# Tuning a minibinder against the copper-sensing repressor CsoR

Target, the bacterial copper-sensing transcriptional repressor CsoR: MGDEINENCSTCETETSGTRTAHHDEKIIKELINRLNRIEGQVRGVKGMIERHVYCDDVLNQITSAQSALDGVSKLLLEKHFKSCVKDRLSQGDDEVIDELLKTIFRMKR

Starting design, a 78-residue minibinder: SLAEILGGDGNYSEFWVEVAIEPTRMAIDHLSEEIAKLRAMPGSPDVRELLRKQIRIRRKVRRLHREAKEMLREIRAQ

Structure prediction before any mutation:
């Protein structure tokens, strides 16, 4: 499950037992987790709809809702990333950090 | 330009174009604060160099922000 993400951001990393952790505002972390908990429920709901033979259109609508909720999580995580890591790199005169951020954003949904 | 950064066929998601607007605005605001702080400092070669860099970066980000907003308007006008 490990992920080697963004080794160029020192303010985003705290290493523990081979797991990467980032410094986050505790309030934003709680918000992210709450959103993810709701999404877990949405995915379980989709599973139940399939088990009950719900019409495809209704299942697909629910899947789309879960996808939109994940996009919201990504948006919030990107905002947090900017406030912590991107701001520090900008202050250091790094002219690539915005390019990297925009590339990441647009890779998500082509 | 924003198109060069994205490397695509010009058909971008409305959602993710909109998502790019706030980070570029926040970067402009942050750089403006840093520029003001640097202008208030005693002028040293290091301070002048960083000030020049920050102004250049802010100009780039302002352009990217403007381009993202224009892309969003074009998508919504379709």
């Amino acid at each position: 499950m490990g992920d080697e993400i963004n080794e160029n951001c020192s303010t985003c990393e705290t290493e523990t037992s081979g797991t990467r952790t980032a410094h986050h505002d505790e309030k934003i972390i709680k918000e992210l987790i709450n959103r993810l908990n709701r999404i877990e429920g949405q995915v379980r709901g989709v599973k139940g709809m399939i088990e009950r033979h719900v019409y495809c259109d209704d299942v697909l609508n629910q899947i789309t809702s879960a996808q939109s909720a994940l996009d919201g999580v990504s948006k919030l995580l990107l905002e947090k990333h900017f406030k912590s890591c991107v701001k520090d790199r900008l202050s250091q005169g790094d002219d690539e950090v915005i390019d990297e951020l925009l590339k990441t954003i647009f890779r998500m949904k082509r | 330009s924003l198109a060069e950064i994205l490397g695509g066929d010009g058909n971008y998601s409305e959602f993710w174009v909109e998502v790019a607007i706030e980070p570029t605005r926040m970067a402009i605001d942050h750089l403006s604060e840093e520029i003001a702080k640097l202008r208030a400092m005693p002028g040293s070669p290091d301070v002048r160099e960083l000030l020049r860099k920050q102004i250049r970066i802010r100009r780039k980000v302002r352009r990217l922000h403007r381009e993202a907003k224009e892309m969003l308007r074009e998508i919504r006008a379709q």

The site lay along two target helices and the loop between them. It offered hydrophobic side chains, including L78, F82, L90, I98, L102, I105 and F106, alongside charged ones such as D71, K75, D95 and D99. The binder faced it with three helices, the second supplying most of the contact.

All structures and binding effects described here were predicted by computation, and none was measured. Each step changed the best design so far, called the template, and was compared with it.

## 1. I57T

Binder I57, in helix 3, rested against target loop residues G93 and D95. The change to threonine was expected to leave the complex about as stable as before, so the template stayed.

T57 kept only the target D95 contact, while binder K53 gained a hydrogen bond to the backbone of target G93. The loss and gain may have offset each other.

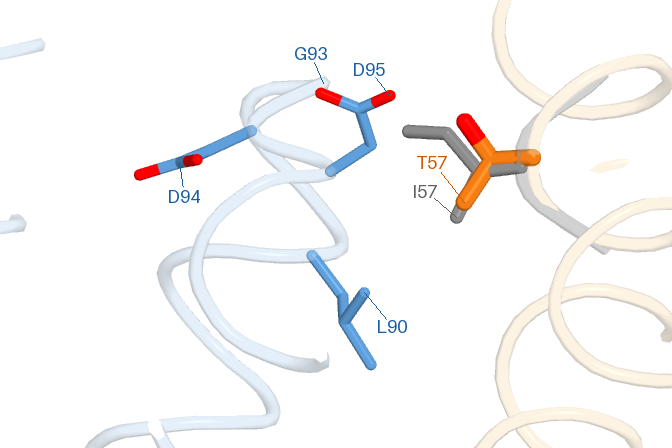
I57T near target L90, G93, D94 and D95, with the old side chain gray, the new one orange and target residues blue. Throughout, dashed lines are the polar contacts of just the one model drawn; a bond that most other predictions lack is treated as absent in the text.

## 2. F15V and E34L

In binder helix 2, F15 lay against target D71, and E34 grazed target S91. Computed against the template, the pair came out negative for binding and was dropped.

The variant could not be placed reliably on the target, leaving no contacts to interpret and no way to divide the blame.

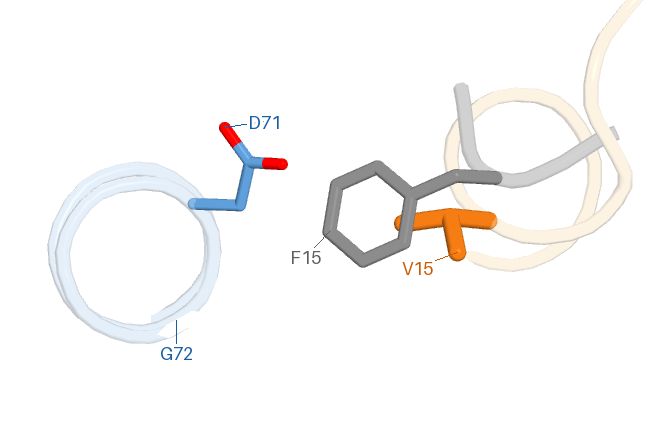
F15V beside target D71 and G72.

## 3. W16Q

Binder W16, in helix 2, spread across target D71, I105, F106, M108 and K109. In this model, glutamine appeared to leave the design better at binding, and W16Q entered the template.

Q16 touched target F106 and K109 and hydrogen-bonded to the F106 backbone. Binder L2 and L6 also gained contact with target L102. Near the end of a target helix, where backbone groups often lack partners, an amide may be worth more than a bulky ring.

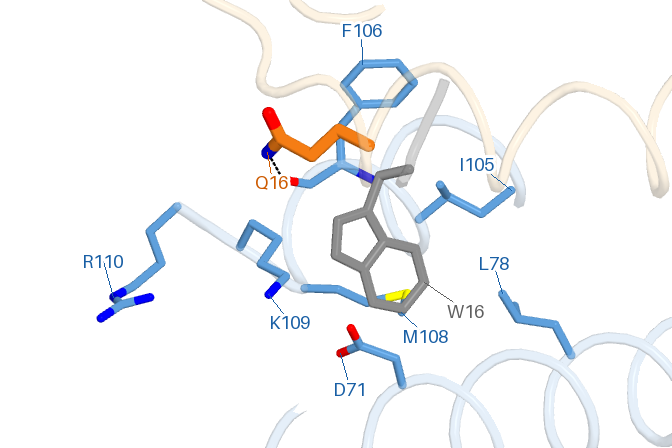
W16Q among target D71, I105, F106, M108 and K109.

## 4. Q16I

Isoleucine replaced binder Q16, the side chain bonded to the backbone of target F106. Set against the template, this variant was a weaker predicted binder, and glutamine stayed.

I16 met target I105, M108 and K109, but its side chain cannot form hydrogen bonds, which probably mattered. Packing was lost elsewhere too, including between binder L31 and target L90.

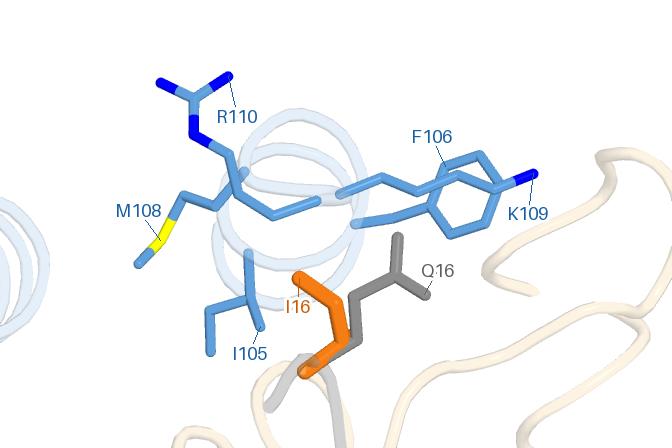
Q16I beside target I105, F106, M108 and K109.

## 5. A27W

Binder A27, in helix 2, sat against target F82. With tryptophan there, predicted binding went down sharply, and the change was discarded.

W27 reached target F82, V86, L90, I98, L101 and L102, yet binder L6 lost target L102 and K103. The large ring may have propped the helices apart, gaining local contact at the expense of overall fit.

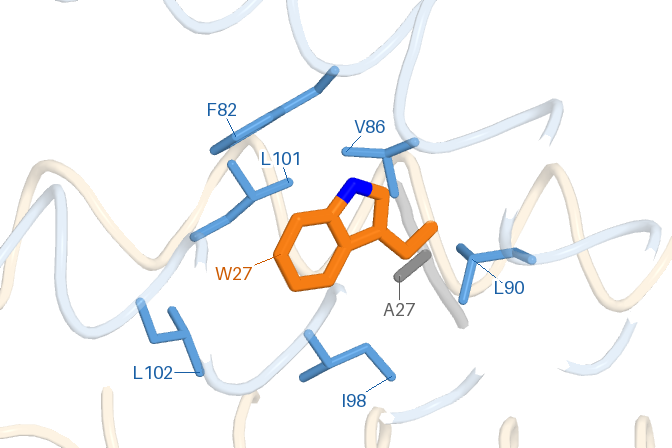
A27W among target F82, V86, L90, I98, L101 and L102.

## 6. V19L

Binder V19, in helix 2, touched target K75 and I105. Leucine was expected to leave the strength of the complex essentially unchanged, and the template kept valine.

The longer side chain added target L78 and M108, but binder L2, F15 and P23 each gave up a contact. Packing seems to have been redistributed with little net gain.

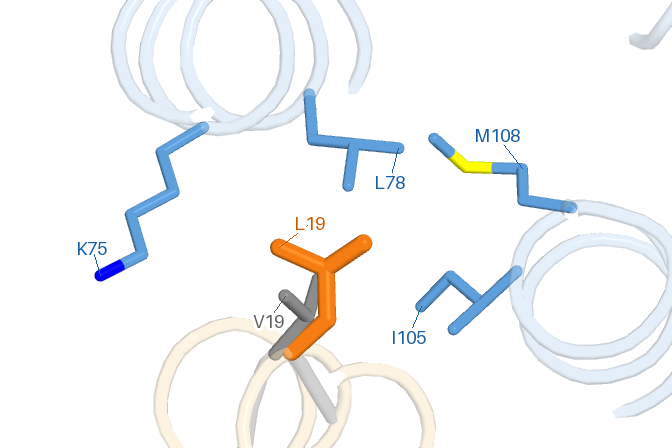
V19L beside target K75, L78, I105 and M108.

## 7. F15I

In the template, binder F15 lay against target D71 and M108. The computed effect of isoleucine was negative for binding, so phenylalanine remained.

I15 held on to target D71 but traded M108 for R110. A β-branched side chain may cover this patch less well than a flat ring, which would also fit step 2.

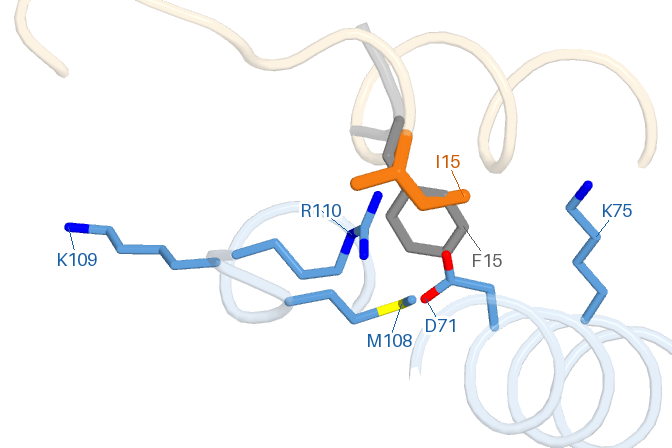
F15I near target D71, M108 and R110.

## 8. L31F

Binder L31, in helix 2, leaned on target L90. In this model, phenylalanine appeared to make the design far worse at binding, and it was rejected.

No trustworthy arrangement of the complex emerged. The ring may have been too bulky, but there were no contacts to confirm that.

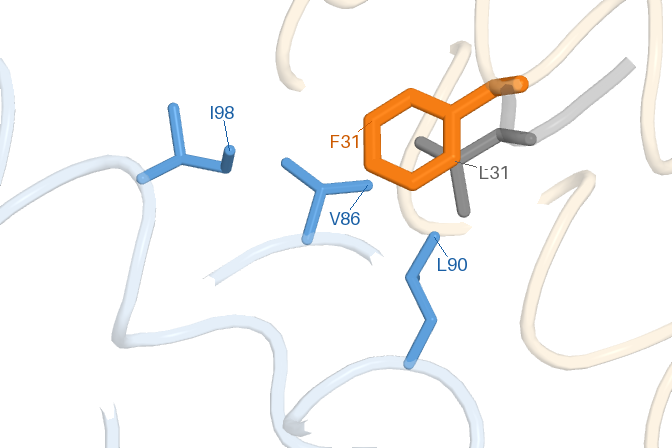
L31F near target V86, L90 and I98.

## 9. V19L and Q54T

Binder V19 touched target K75 and I105, while Q54, in binder helix 3, hydrogen-bonded to the backbone of target L90. Set against the template, the double variant was a stronger predicted binder, and both changes were carried forward.

L19 covered target S74, K75, L78, I105 and M108. T54 made no lasting target contact, and binder E34 settled against target S91. Since V19L alone had been neutral, Q54T apparently contributed, either by itself or together with leucine. The contacts did not show why giving up its hydrogen bond would help.

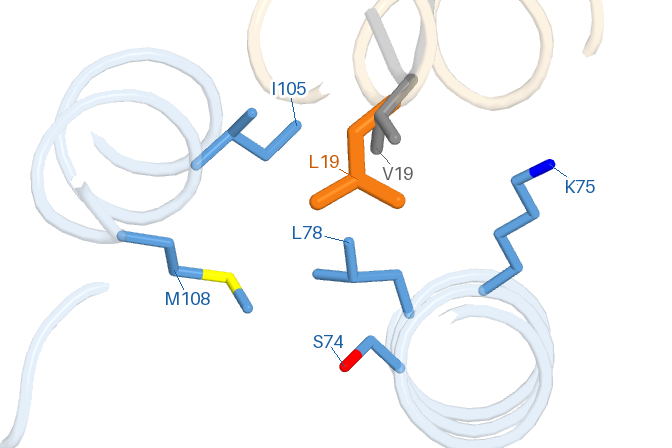
V19L among target S74, K75, L78, I105 and M108.

## 10. M26F

Binder M26, in helix 2, ran alongside target F82 and K83. Predicted binding went down with phenylalanine, so methionine stayed.

F26 kept target F82 but exchanged K83 for E79. A flexible chain probably followed this surface better than a rigid ring beside an acidic residue.

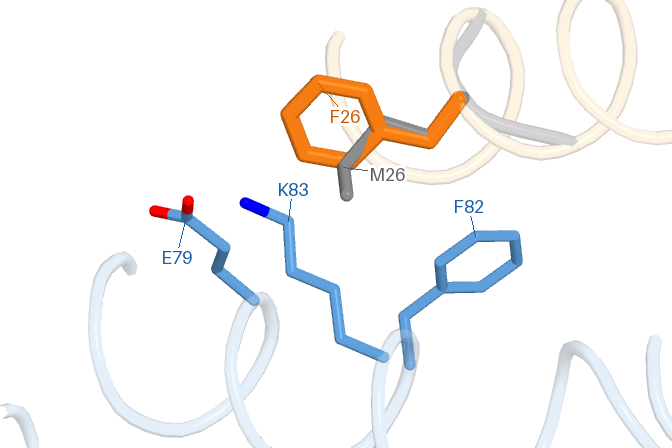
M26F beside target E79, F82 and K83.

## 11. Q16I

Isoleucine was tried on the updated template, where binder Q16 still touched target F106 and bonded to its backbone. The change was expected to weaken the complex and was not kept.

I16 contacted target I105, F106, M108 and K109, while binder L2 and V17 lost packing. As in step 4, wider hydrophobic contact did not seem to repay the missing hydrogen bond.

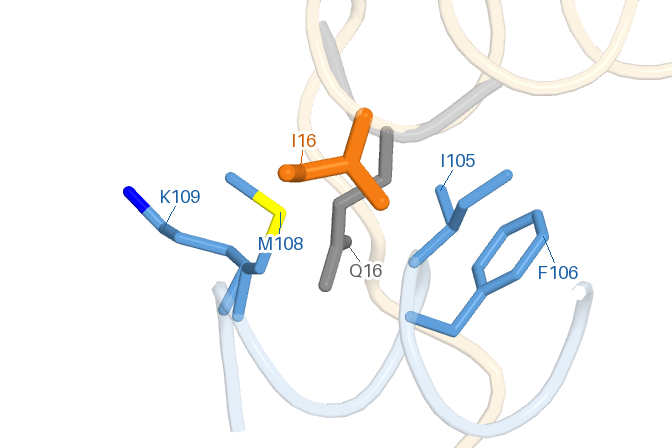
Q16I against target I105, F106, M108 and K109.

## 12. L64V

Binder L64, in helix 3, only brushed target I98 and L102. Computed against the template, valine was flat for binding, and leucine remained.

V64 rested on target L102, and binder L2 and I5 picked up contacts. This position apparently had room for either aliphatic side chain.

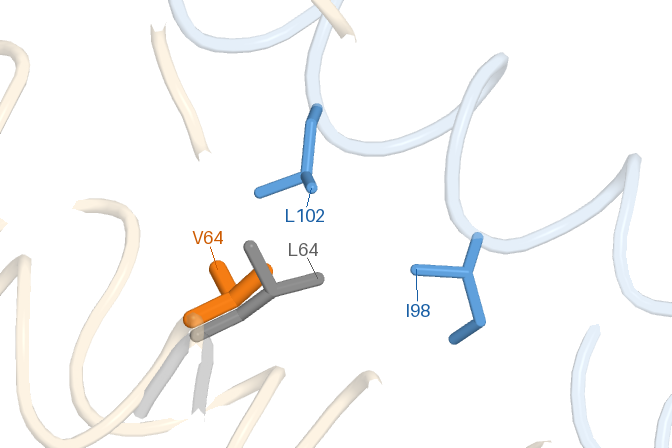
L64V near target I98 and L102.

## 13. L19Y and I57R

Binder L19 lay among target S74, K75, L78, I105 and M108, and binder I57 against target G93 and D95. In this model, the pair appeared to leave the design far worse at binding, and neither change was kept.

Y19 retained most of the packing and hydrogen-bonded to the backbone of target D71, while R57 formed a salt bridge with target D95. However, binder L31 and E34 lost target L90 and S91, respectively. Either larger side chain could have disturbed the fit.

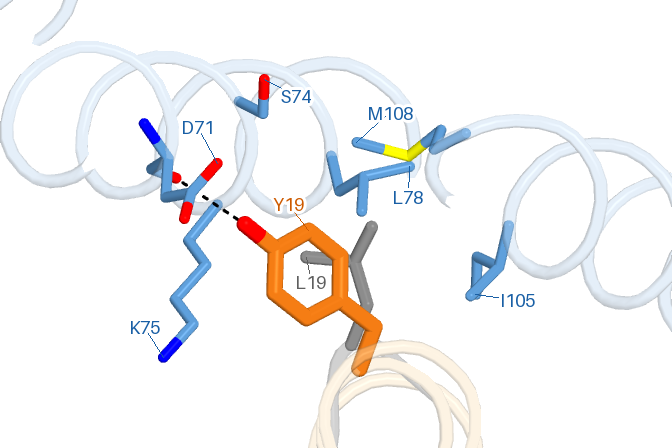
L19Y among target D71, K75, L78, I105 and M108.

## 14. P23F

Binder P23, in helix 2, made only glancing contact with target F82, L101 and I105. The phenylalanine variant was a stronger predicted binder than the template and replaced it.

F23 nestled against target L78, E79, F82 and L101, and binder E22 took over from E18 in a salt bridge with target K75. The ring probably filled an underused hydrophobic space. Removing proline, which interrupts helical hydrogen bonding, may also have helped.

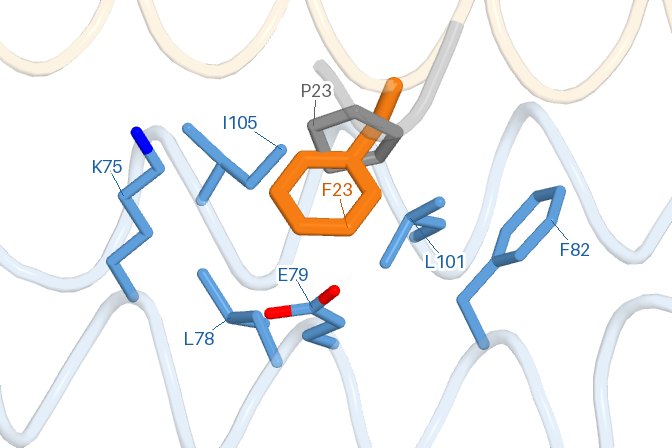
P23F among target L78, E79, F82, L101 and I105.

## 15. V17Y

Binder V17, in helix 2, touched target F106. With tyrosine, predicted binding stayed put, and so did the template.

Y17 found no partner beyond target F106, and binder F23 lost target L101. The extra bulk seemed to have little to offer here.

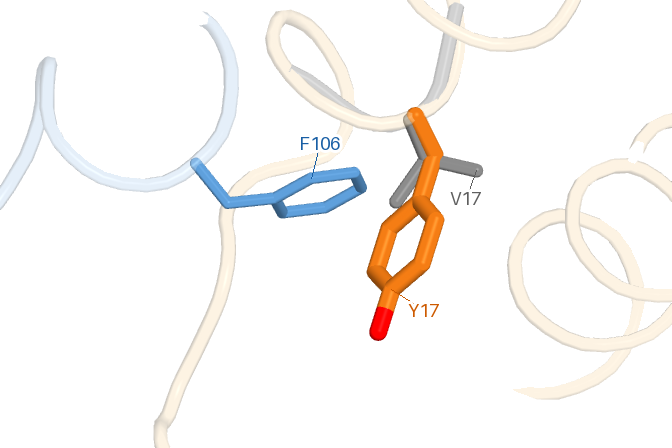
V17Y beside target F106.

## 16. A27V

Binder A27 still faced target F82. Valine was expected to weaken the complex greatly, and alanine was retained.

V27 added target L90 and I98, but binder E34 lost target S91, and binder K60 lost its hydrogen bond to target D95. Together with step 5, this suggested that the helices approach too closely here for even a modest increase in size.

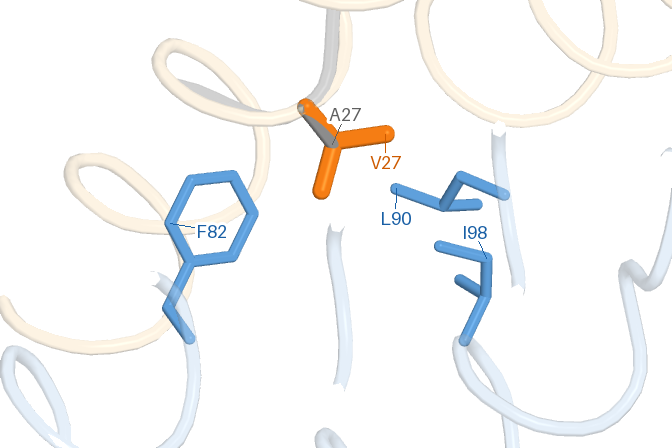
A27V among target F82, L90 and I98.

## 17. L2R

Binder L2, in helix 1, was only just in reach of target L102. The computed outcome for arginine was flat for binding, leaving the template as it was.

R2 had no persistent partner on the target. This peripheral position probably contributed little with either residue.

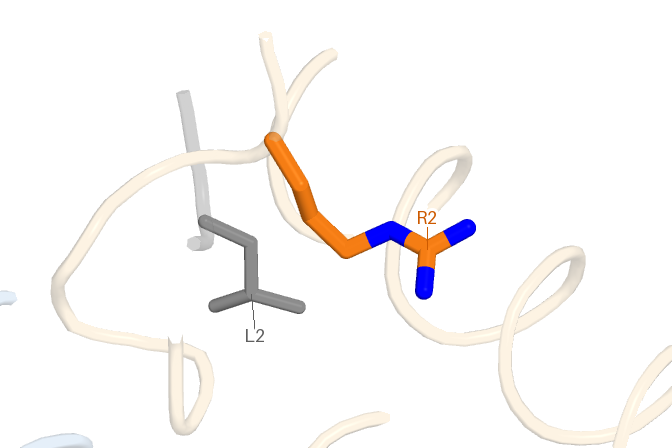
L2R, with the old binder overlaid on the new pose and no target residue near enough to draw.

## 18. A20L and E22D

In binder helix 2, A20 sat against target F106, and E22 paired with target K75. In this model, the two changes appeared to make binding worse, and both were dropped.

D22 preserved the salt bridge. L20 touched target L102 and I105 instead of F106, which binder V17 also lost. Crowding by leucine is plausible, but aspartate is also less favorable in helices, and neither change was tested alone.

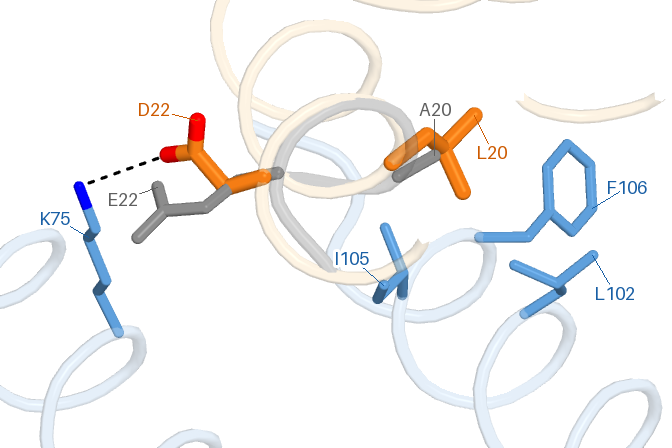
A20L and E22D near target K75, L102, I105 and F106.

## 19. A27I and I57Y

Binder A27 touched target F82, and binder I57 touched target G93 and D95. Set against the template, this variant was a far weaker predicted binder and was discarded.

I27 met target F82, L90 and I98. Y57 spread over target L90, D94, D95 and I98 and hydrogen-bonded to the backbone of target D95 and E96, while binder K60 lost its own bond to D95. Crowding at position 27 would fit the earlier steps, though tyrosine's share remained unknown.

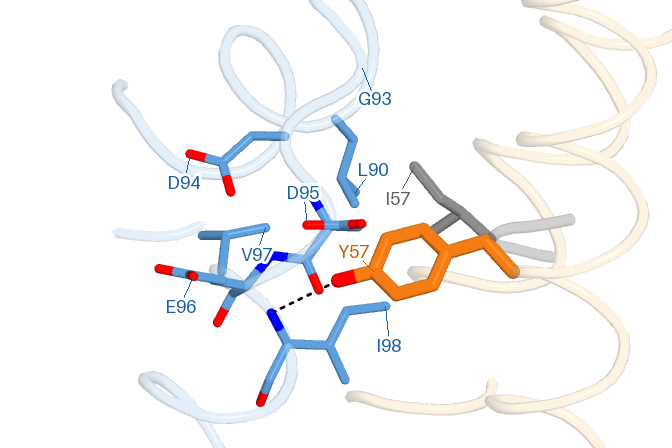
I57Y near target L90, D94, D95, E96 and I98.

## The resulting design

The best design overall came from step 14: SLAEILGGDGNYSEFQVELAIEFTRMAIDHLSEEIAKLRAMPGSPDVRELLRKTIRIRRKVRRLHREAKEMLREIRAQ

It carried W16Q, V19L, P23F and Q54T. It was predicted to bind far better than the starting design, with a confidently modelled interface.

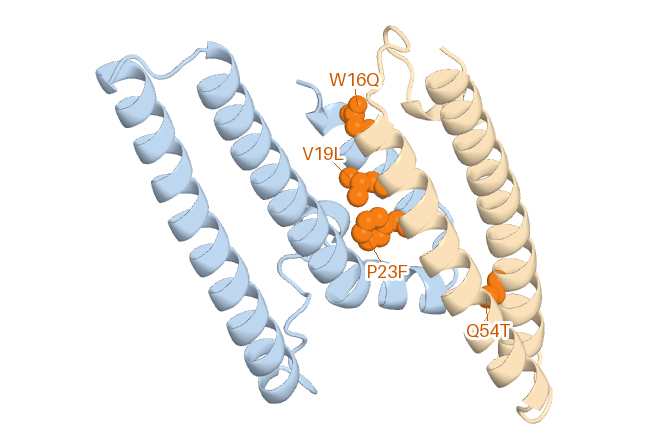
The final complex, with the target pale blue, the binder pale orange and side chains that differ from the start as orange spheres.

## What CsoR wants from a binder

The predictions favored an interface carried by binder helix 2. That meant an aromatic ring at 23 against target L78, F82 and L101, and a hydrogen-bonding glutamine at 16 for the backbone of target I105 and F106. They also favored keeping the binder's aromatic F15, flexible M26 and aliphatic L31. Leucine at 19 came out ahead only alongside threonine at 54.

Other binder contacts persisted but were never varied: L6 and Y12 on target F106, H30 bonded to target K87 and S91, and K60 paired with target D99. Binder positions 2, 17, 57 and 64 tolerated the single changes tried, without benefit.

Above all, the predictions argued against enlarging binder A27 or putting phenylalanine at 31, and they also disfavored hydrophobic side chains at 16. Several of the poorest variants gained contacts locally while losing others further away, so the modelled fit favored adding bulk where there seemed to be room, at 23, and staying small one turn along, at 27.